The starting design is a 65-residue minibinder that lies against the RutC family protein BU371 from Buchnera aphidicola, meeting it through several β-strands and their adjoining loops. Every structure and outcome described here comes from a model's prediction of the interface, and none from an experiment.

Target sequence: MTVTTNLNENFDPIGPYKTSIQVENLIFISGQISKTFNKTQNNIIVQTKEILNNIKSILKNHNAKVKDIIKTTIFLTNLENLDSVNSIYKKFFMKYSNQFPTRSCIEVSKLPYNASIEIETIAYKKNR

Starting design: MERYRLAGAMTARVLRYRGRTYAADVLPIRDEAGRRKYLAMVYPPESPGMRLYIFDEAEYAALTS

Backbone model:
């Protein structure tokens, strides 16, 4: 990356990491942040939509679907945003899955690129 | 896209790299050629979501020395 950022050196601690990895039927997806966070002006709703759609695209690359998600972990820099996040999250899973995975939601001091939200995902790909 | 197989139980480890330590969950796996690798879910101190790495045996040994 030729552009200097406000990143802590620990954001990519051991070099380039994988976006996703499949072990047998389990799919691990690294935490996702909005790629347009600088243009969204801390709009948590837009960032949440972008993250969830990116996760859906990553699952498609594994021939998996949103309904295959079994666990999400949501990291927020401000837990007061949770109601707004839940609004988008609920609609996404109802649209593409008709069910919700198990979930943890955690407030953290800082996220990469000063993002407001990060979502990591584990899926189990059923036989298809 | 490569699909890995399980080769052992997940363990909690401390990885060392360039003078820093990192908490990780490490899962032994095998690639499609049968070679042993390690899936590391690394949790950097200031970036809490997991970061996924695949290490070969030599890389993993260096990180756990």
């Amino acid at each position: 990356m030729t552009v200097t950022t406000n990143l802590n050196e620990n954001f990519d601690p051991i070099g380039p990491y994988k976006t996703s990895i499949q072990v047998e039927n389990l799919i691990f997806i690294s935490g996702q942040i909005s790629k347009t966070f600088n243009k969204t002006q801390n709009n948590i709703i837009v960032q949440t939509k972008e993250i969830l759609n990116n996760i859906k695209s990553i699952l498609k690359n594994h021939n998996a679907k949103v309904k295959d998600i079994i666990k999400t972990t949501i990291f927020l820099t401000n837990l007061e945003n949770l109601d707004s996040v839940n609004s988008i999250y609920k609609k996404f899973f109802m649209k593409y899955s008709n069910q919700f995975p198990t979930r943890s939601c955690i407030e953290v001091s800082k996220l990469p690129y000063n993002a407001s939200i990060e979502i990591e995902t584990i899926a189990y790909k059923k036989n298809r | 896209m490569e699909r890995y197989r399980l080769a052992g139980a997940m363990t909690a480890r401390v990885l060392r790299y360039r003078g820093r330590t990192y908490a990780a969950d490490v899962l032994p796996i095998r690639d499609e050629a049968g070679r042993r690798k390690y899936l590391a879910m690394v949790y950097p101190p200031e970036s809490p979501g997991m970061r996924l790495y695949i290490f070969d045996e030599a890389e993993y040994a260096a990180l756990t020395s």

Two binder strands make backbone hydrogen bonds with the target: the first, through Y4, with Q22 and E24, and the fifth, through L52, with K18. Between them, binder L39 and M41 meet a nonpolar patch that includes target I21 and F28. Several aromatic side chains gather around the target loop from P13 to Y17, and binder P48 rests near the target's acidic pair, E118 and E120. Mutations always refer to the binder, and each mutant is compared with the working design, the best so far, which is initially the starting design.

The first mutant combines M1L and Y4D, and its predicted affinity falls sharply. No reliable pose emerges. Binder M1 had rested on target H62, while Y4 covered target I21 and V23. A short, charged aspartate is a poor cover for those hydrocarbon side chains and also a weak strand former, making it the likelier cause.

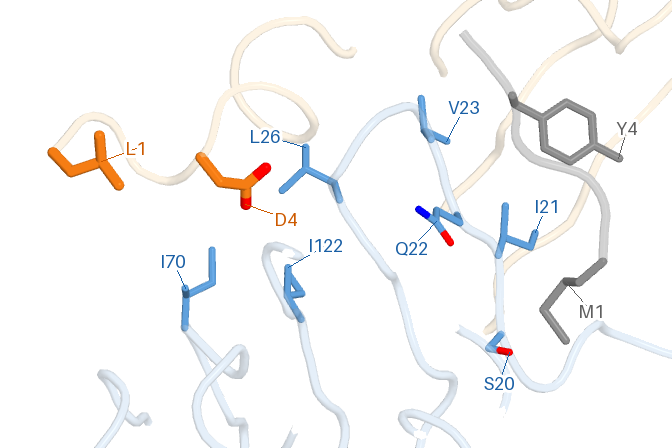
Y4D and M1L, with the mutant laid onto the earlier pose near target I21, Q22 and V23; old side chains are gray, new ones orange and target residues blue. These views use one predicted model apiece and draw its polar contacts as dashes; the description keeps to bonds found in a majority of the models.

With M1N, R20N and L39T, the design is predicted to bind worse. The new N1 leaves target H62 for the target's own M1, and position 20 has no stable contact in either form. Binder L39 had nestled against target I21 and F28, whereas threonine only grazes I21 and V23. The smaller, more polar side chain probably leaves this patch underfilled.

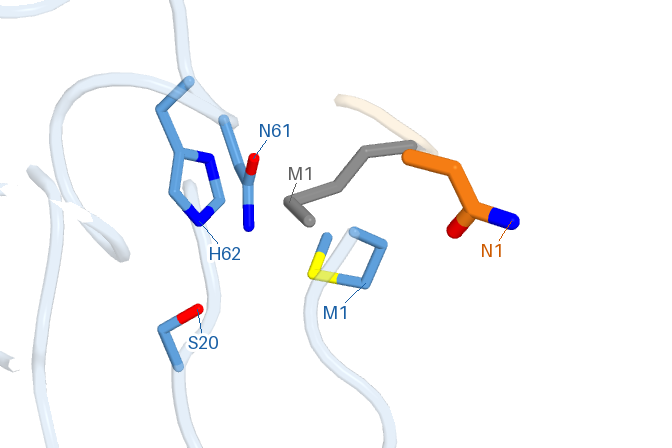
M1N, with target M1, N61 and H62.

Introducing M1T, R3A and L27Q is predicted to impair binding. Threonine gives up target H62 for a glancing contact with N61, alanine loses the arginine's contact with target Q22, and glutamine loses the leucine's faint touch on target V23. These small losses may add up.

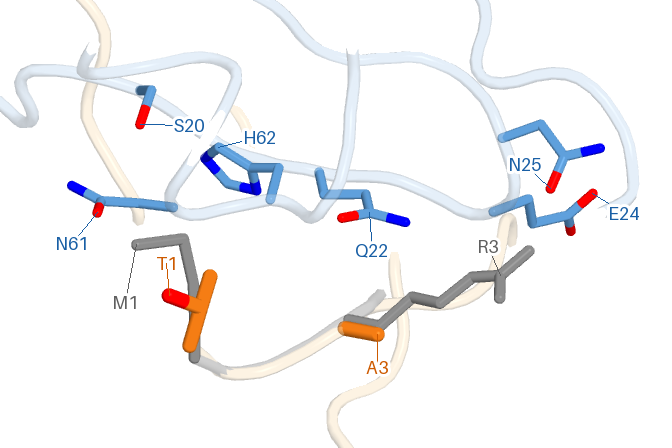
M1T and R3A, with target Q22, E24, N61 and H62.

Predicted affinity decreases greatly for L27K, P48K and F55W, and the model cannot place the binder with confidence. Binder L27 had been marginal to the interface, but P48 sat against target F75, V108 and L111, and F55 against target I14. A flexible, charged lysine seems ill suited to the proline's nonpolar site, though the bulkier tryptophan could also contribute.

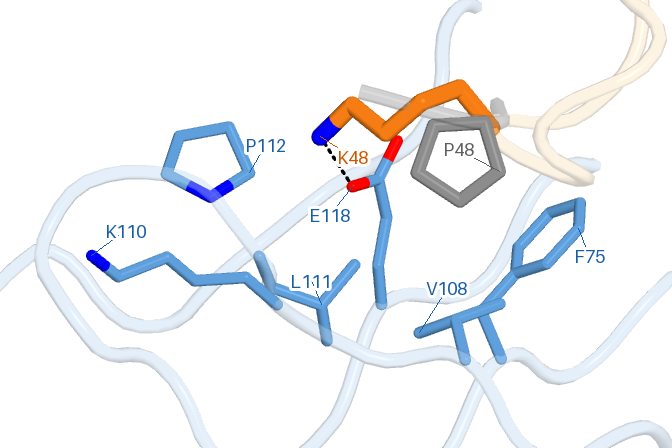
P48K, with target F75, V108, L111 and E118.

The mutant carrying R20Q, L39A and G49N is predicted to bind much worse. Position 20 stays out of contact, and N49 gains a hydrogen bond to target E118. Alanine at 39, however, loses target F28 and scarcely reaches I21, while binder Y4 and M50 slip from the same patch. As with threonine, shrinking L39 seems to hollow out the nonpolar center, and the new polar contact evidently does not compensate.

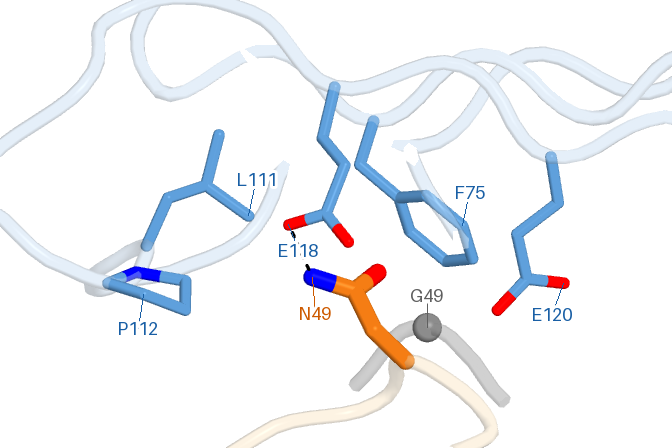
G49N, with target F75, E118 and E120.

R3F, Y4F and L52F together bring a steep fall in predicted affinity. The phenylalanines at 3 and 4 preserve the earlier contacts. F52 keeps the backbone pairing with target K18 but loses the leucine's contacts with S20 and I21 and its hydrogen bond to S30. Binder M41 and M50 also come away from target F28, suggesting that the rigid ring disturbs its neighbors' fit.

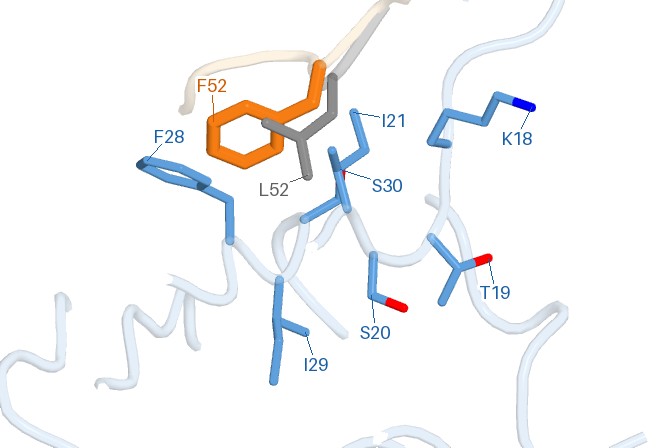
L52F, with target S20, I21, F28, I29 and S30.

The pair Y4R and L52Q is predicted to impair binding severely, and yields no dependable pose. Both original residues combined backbone pairing with nonpolar contact, Y4 on target I21 and V23, and L52 on target I21, F28 and I29. Polar groups are costly to bury against such surfaces, so either mutation could be responsible.

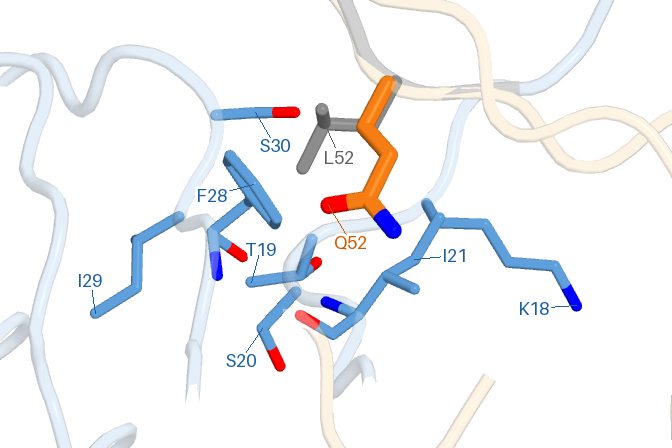
L52Q, with the mutant laid onto the earlier pose near target I21, F28, I29 and S30.

For Y4F, R5K and F55M, predicted affinity decreases. F4 again reproduces the tyrosine's contacts, and K5 brushes target V23 and E24 as the arginine did. The visible loss is at 55, where methionine only skims the target I14 that phenylalanine had covered. A broad ring may suit that spot better than a flexible chain.

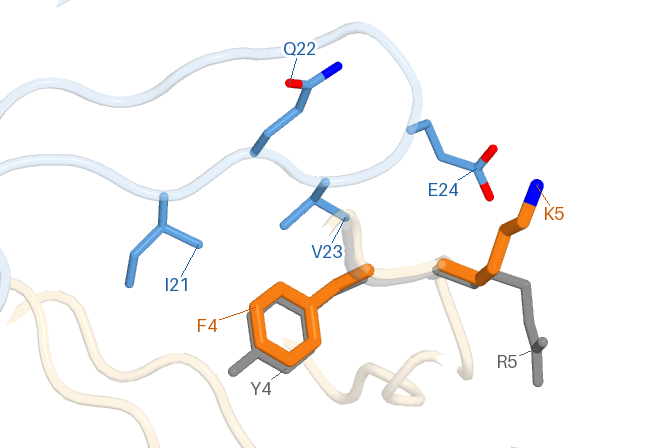
Y4F and R5K, with target I21, Q22, V23 and E24.

A mutant with E2K and L52R is predicted to bind far worse, with no trustworthy pose. Binder E2 had hardly met target Q22, so suspicion falls on position 52. Arginine would put a long, charged side chain where leucine fitted among target I21, F28 and I29.

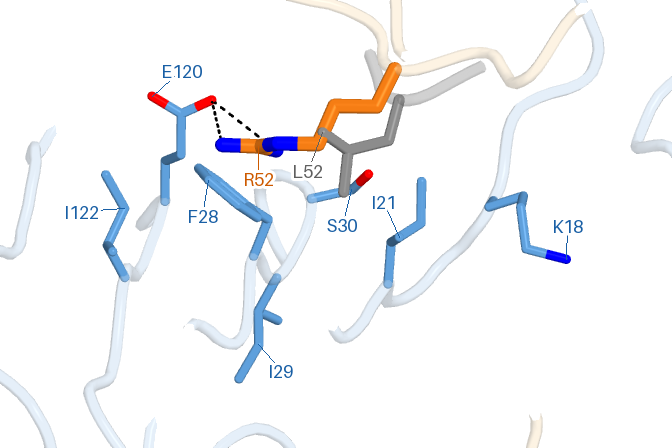
L52R, with target I21, F28, I29 and S30.

R20Y, S47D and R51V leave predicted affinity essentially unchanged, and are not kept. Position 20 still has no lasting contact. D47 settles against target F11 and P112 but brings its charge near E118. V51 retains the arginine's contact with target Y17 while giving up its salt bridge to E118. Either that bridge contributes little or the gains and losses cancel.

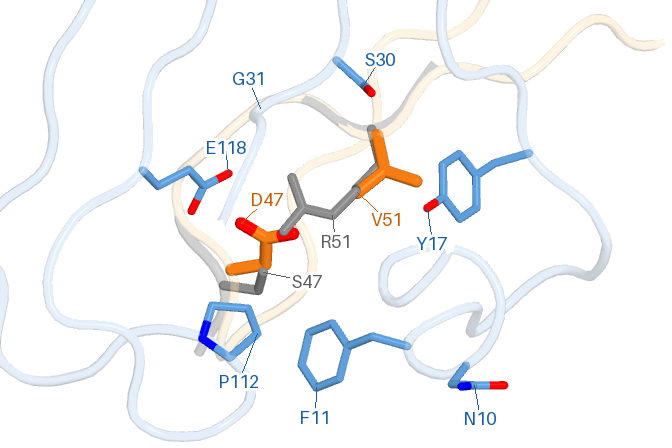
R51V and S47D, with target F11, Y17, P112 and E118.

With R3T, L6F and Y17H, predicted affinity rises. T3 keeps target Q22 and adds E24. F6 retains the leucine's contacts with target V23 and E24 and extends to L26, while H17 holds target I14 but lets go of P13. Broader coverage around the first strand is a plausible source of the gain, although no mutation is tested alone. All three enter the working design.

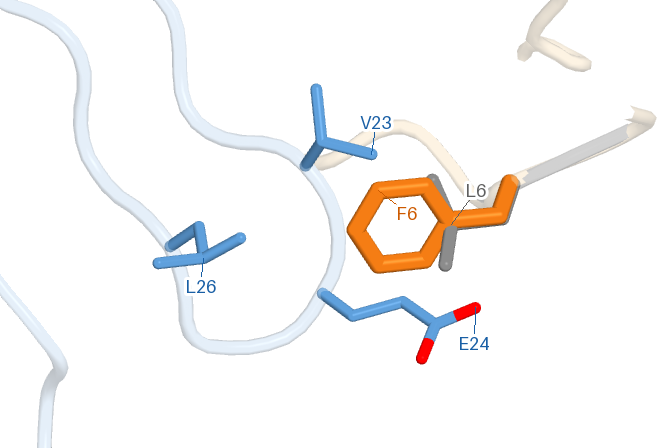
L6F, with target V23, E24 and L26.

Adding L52I and I54Y causes a large decrease in predicted affinity. The contacts do little to explain it: I52 keeps all the leucine's partners except target S20, Y54 adds target K18 to I21, and binder F6 loses target L26. Isoleucine's branching next to the backbone, or tyrosine's bulk, may strain the fit.

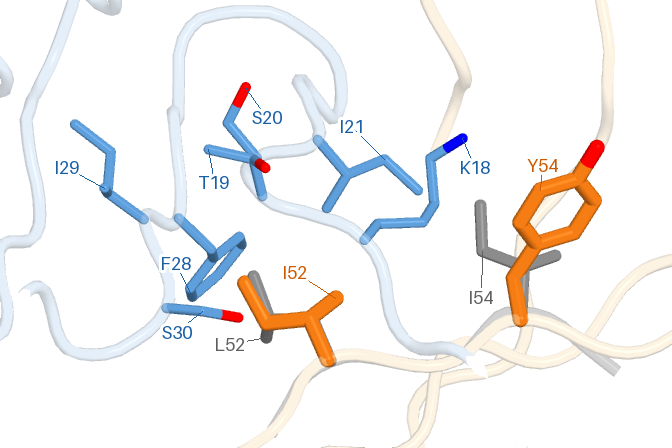
L52I and I54Y, with target K18, S20, I21 and F28.

G49D with R51H is predicted to impair binding strongly. Histidine stays on target Y17, the arginine's one steady partner in the working design. Aspartate reaches target F75 and E118, which glycine had only brushed, but places a negative charge beside both E118 and E120. Repulsion is a likely cause, and could explain why binder M50 and L52 lose part of their hold on the nonpolar patch.

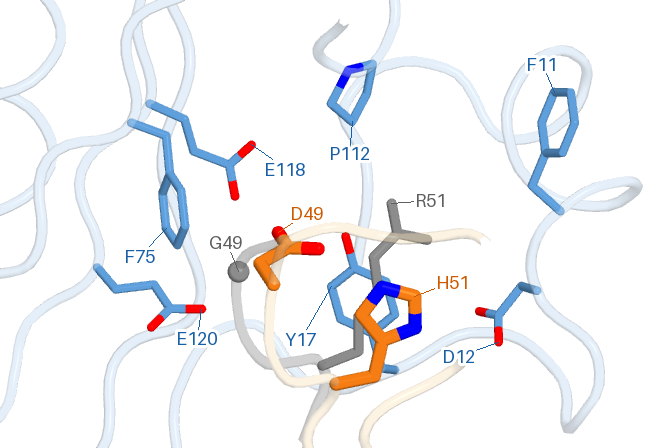
R51H and G49D, with target Y17, F75, E118 and E120.

Predicted affinity falls when E46D, R51M and L52F are combined. D46 loses the glutamate's faint contacts with target N10 and K110, while M51 adds target F11 and P13 to Y17. F52 now keeps target I21 but loses S20 and I29. Binder M41 and M50 again part from target F28, and this repetition points to the ring at 52.

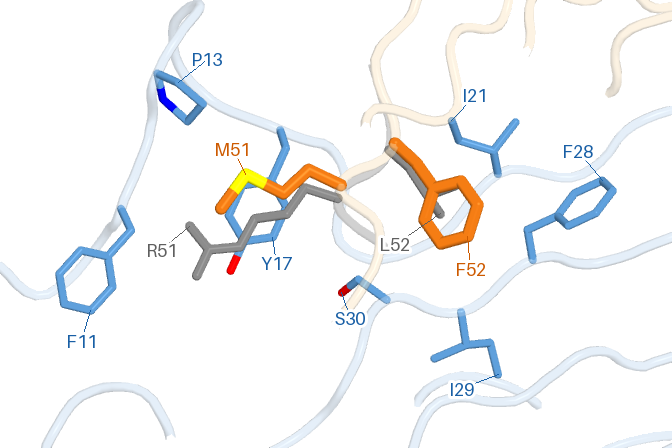
L52F and R51M, with target F11, P13, Y17, I21 and F28.

The R5K, L52Y and Y53E mutant is predicted to bind much worse. K5 keeps the contact with target E24, but Y52 loses target S20 and I21. Binder Y53 had lain along target I14, P16 and Y17, hydrogen bonding to D12 and the backbone of G15. Glutamate makes neither bond and only grazes P16 and Y17, so two adjacent positions on the fifth strand appear to suffer at once.

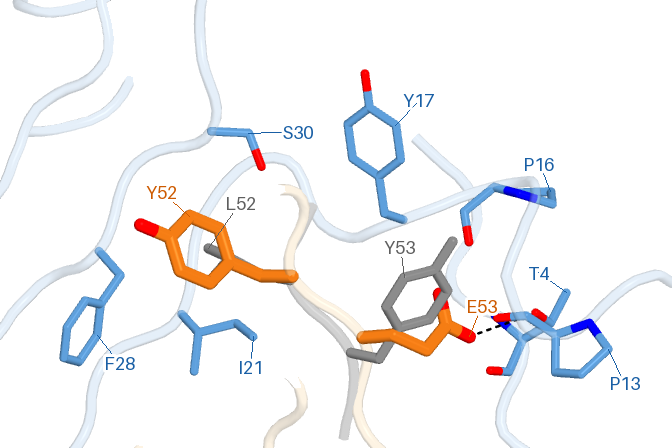
L52Y and Y53E, with target P16, Y17, I21 and F28.

Under F6I, P48A and Y53R, predicted affinity decreases steeply. Isoleucine loses target L26, and alanine loses target L111. R53 hydrogen bonds to the backbone of target G15 and P16, yet loses the tyrosine's contact with I14 and its bond to D12. Each mutation sheds nonpolar contact, which the new hydrogen bonding apparently cannot replace.

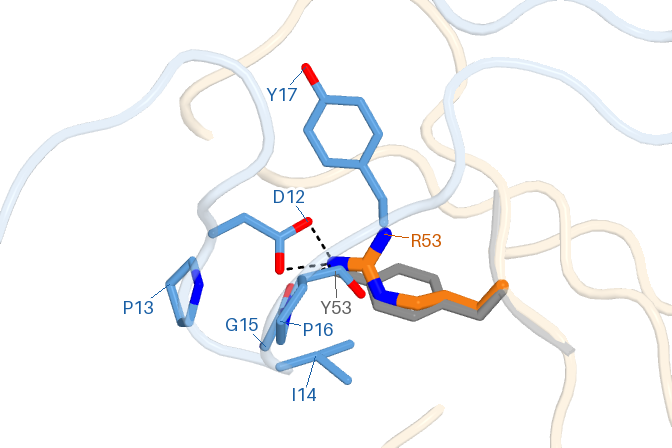
Y53R, with target D12, I14, G15, P16 and Y17.

P44I and M50K are predicted to improve binding. In the working design P44 has no consistent contact, whereas isoleucine rests on target P13. Lysine gives up the methionine's contact with target F28, keeps the backbone hydrogen bond to E120 and adds a salt bridge to that residue. Extra nonpolar contact and complementary charge may both help. Binder L52 loses target S20 and its bond to S30, so neither seems essential. Both mutations are carried forward.

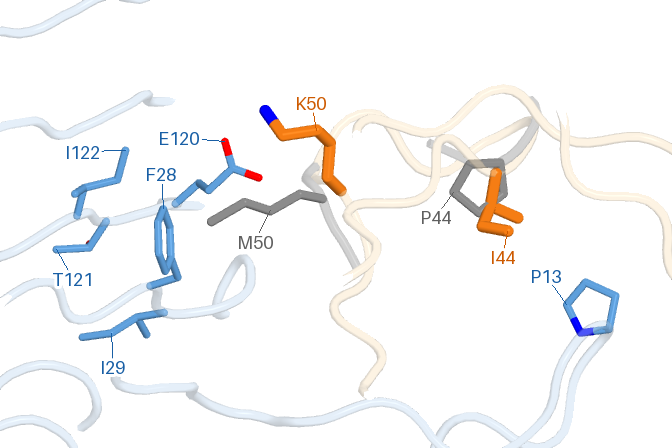
M50K and P44I, with target P13, F28 and E120.

With M1P, I29V and G49A, predicted affinity increases. Proline lies against target N61 as well as H62, and valine keeps the isoleucine's contact with target V23. Alanine sets a methyl group on target F75, adding contact without putting a polar group beside the glutamates. The salt bridge from binder K50 disappears, so the gain does not depend on it. These three mutations join the working design.

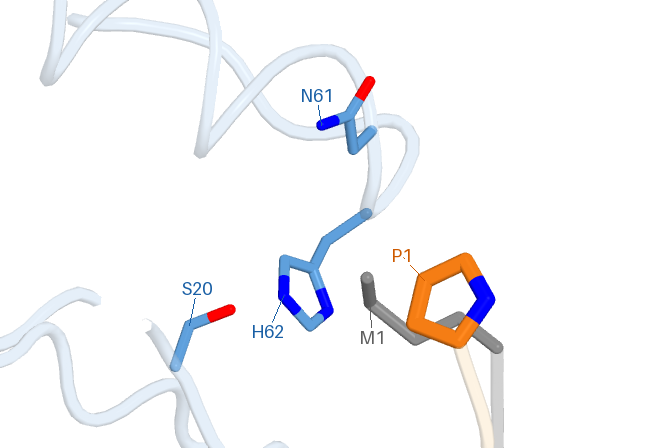
M1P, with target S20, N61 and H62.

The combination of F6S, L39F and A49E is predicted to bind worse. Serine keeps the backbone hydrogen bond to target E24 but loses the ring's contacts with V23 and E24. F39 adds target V23 to I21 and F28. Glutamate leaves target F75 and brings a like charge near E118, and binder P48 loses target L111. The changes at 6 and 49 probably outweigh both the wider reach of F39 and the return of the K50 salt bridge.

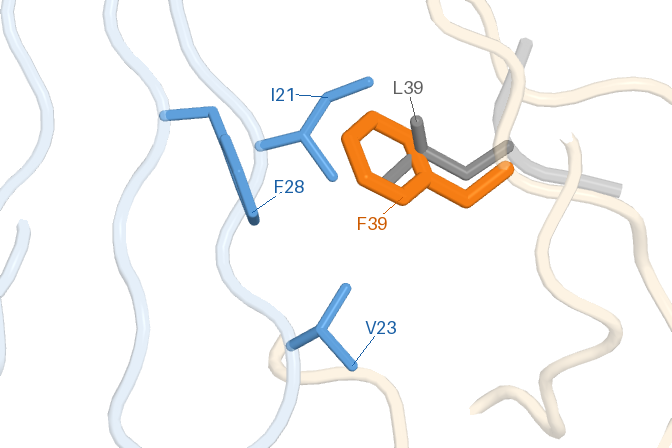
L39F, with target I21, V23 and F28.

The best design overall therefore carries M1P, R3T, L6F, Y17H, I29V, P44I, G49A and M50K. It is predicted to bind far better than the starting design, and its interface is modelled with confidence.

Final design: PETYRFAGAMTARVLRHRGRTYAADVLPVRDEAGRRKYLAMVYIPESPAKRLYIFDEAEYAALTS

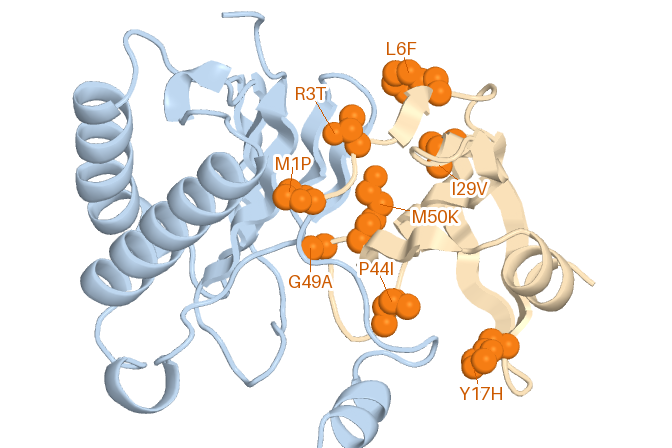
The final complex, with the target in pale blue, the binder in pale orange and side chains that differ from the start as orange spheres.

For this target, the predictions favor two backbone-paired strands supported by well-fitted nonpolar side chains. On the fifth strand they favor leucine at binder position 52, against target I21, F28 and I29; every mutant with an aromatic, polar, charged or β-branched residue there is predicted to bind worse. Beside it they favor Y53 along the target's I14 to Y17 loop, I54 on target I21 and F55 on target I14. On the first strand they favor tyrosine at 4 and a large nonpolar residue such as phenylalanine at 6, together covering target I21, V23 and E24. Position 39 appears to need at least a leucine's bulk to reach target F28.

In the binder's loops, the predictions favor proline at 1, threonine at 3, isoleucine at 44 on target P13, proline at 48 on target F75, V108 and L111, and a small, uncharged residue at 49. Lysine suits position 50 beside target E120, although salt bridges come and go without tracking predicted affinity. Since the mutations come in groups, these individual preferences remain inferences. The patterns most consistently disfavored are an acidic residue at 49 facing target E118, a charged residue at 4 or 53, a small one at 39, and any departure from leucine at 52.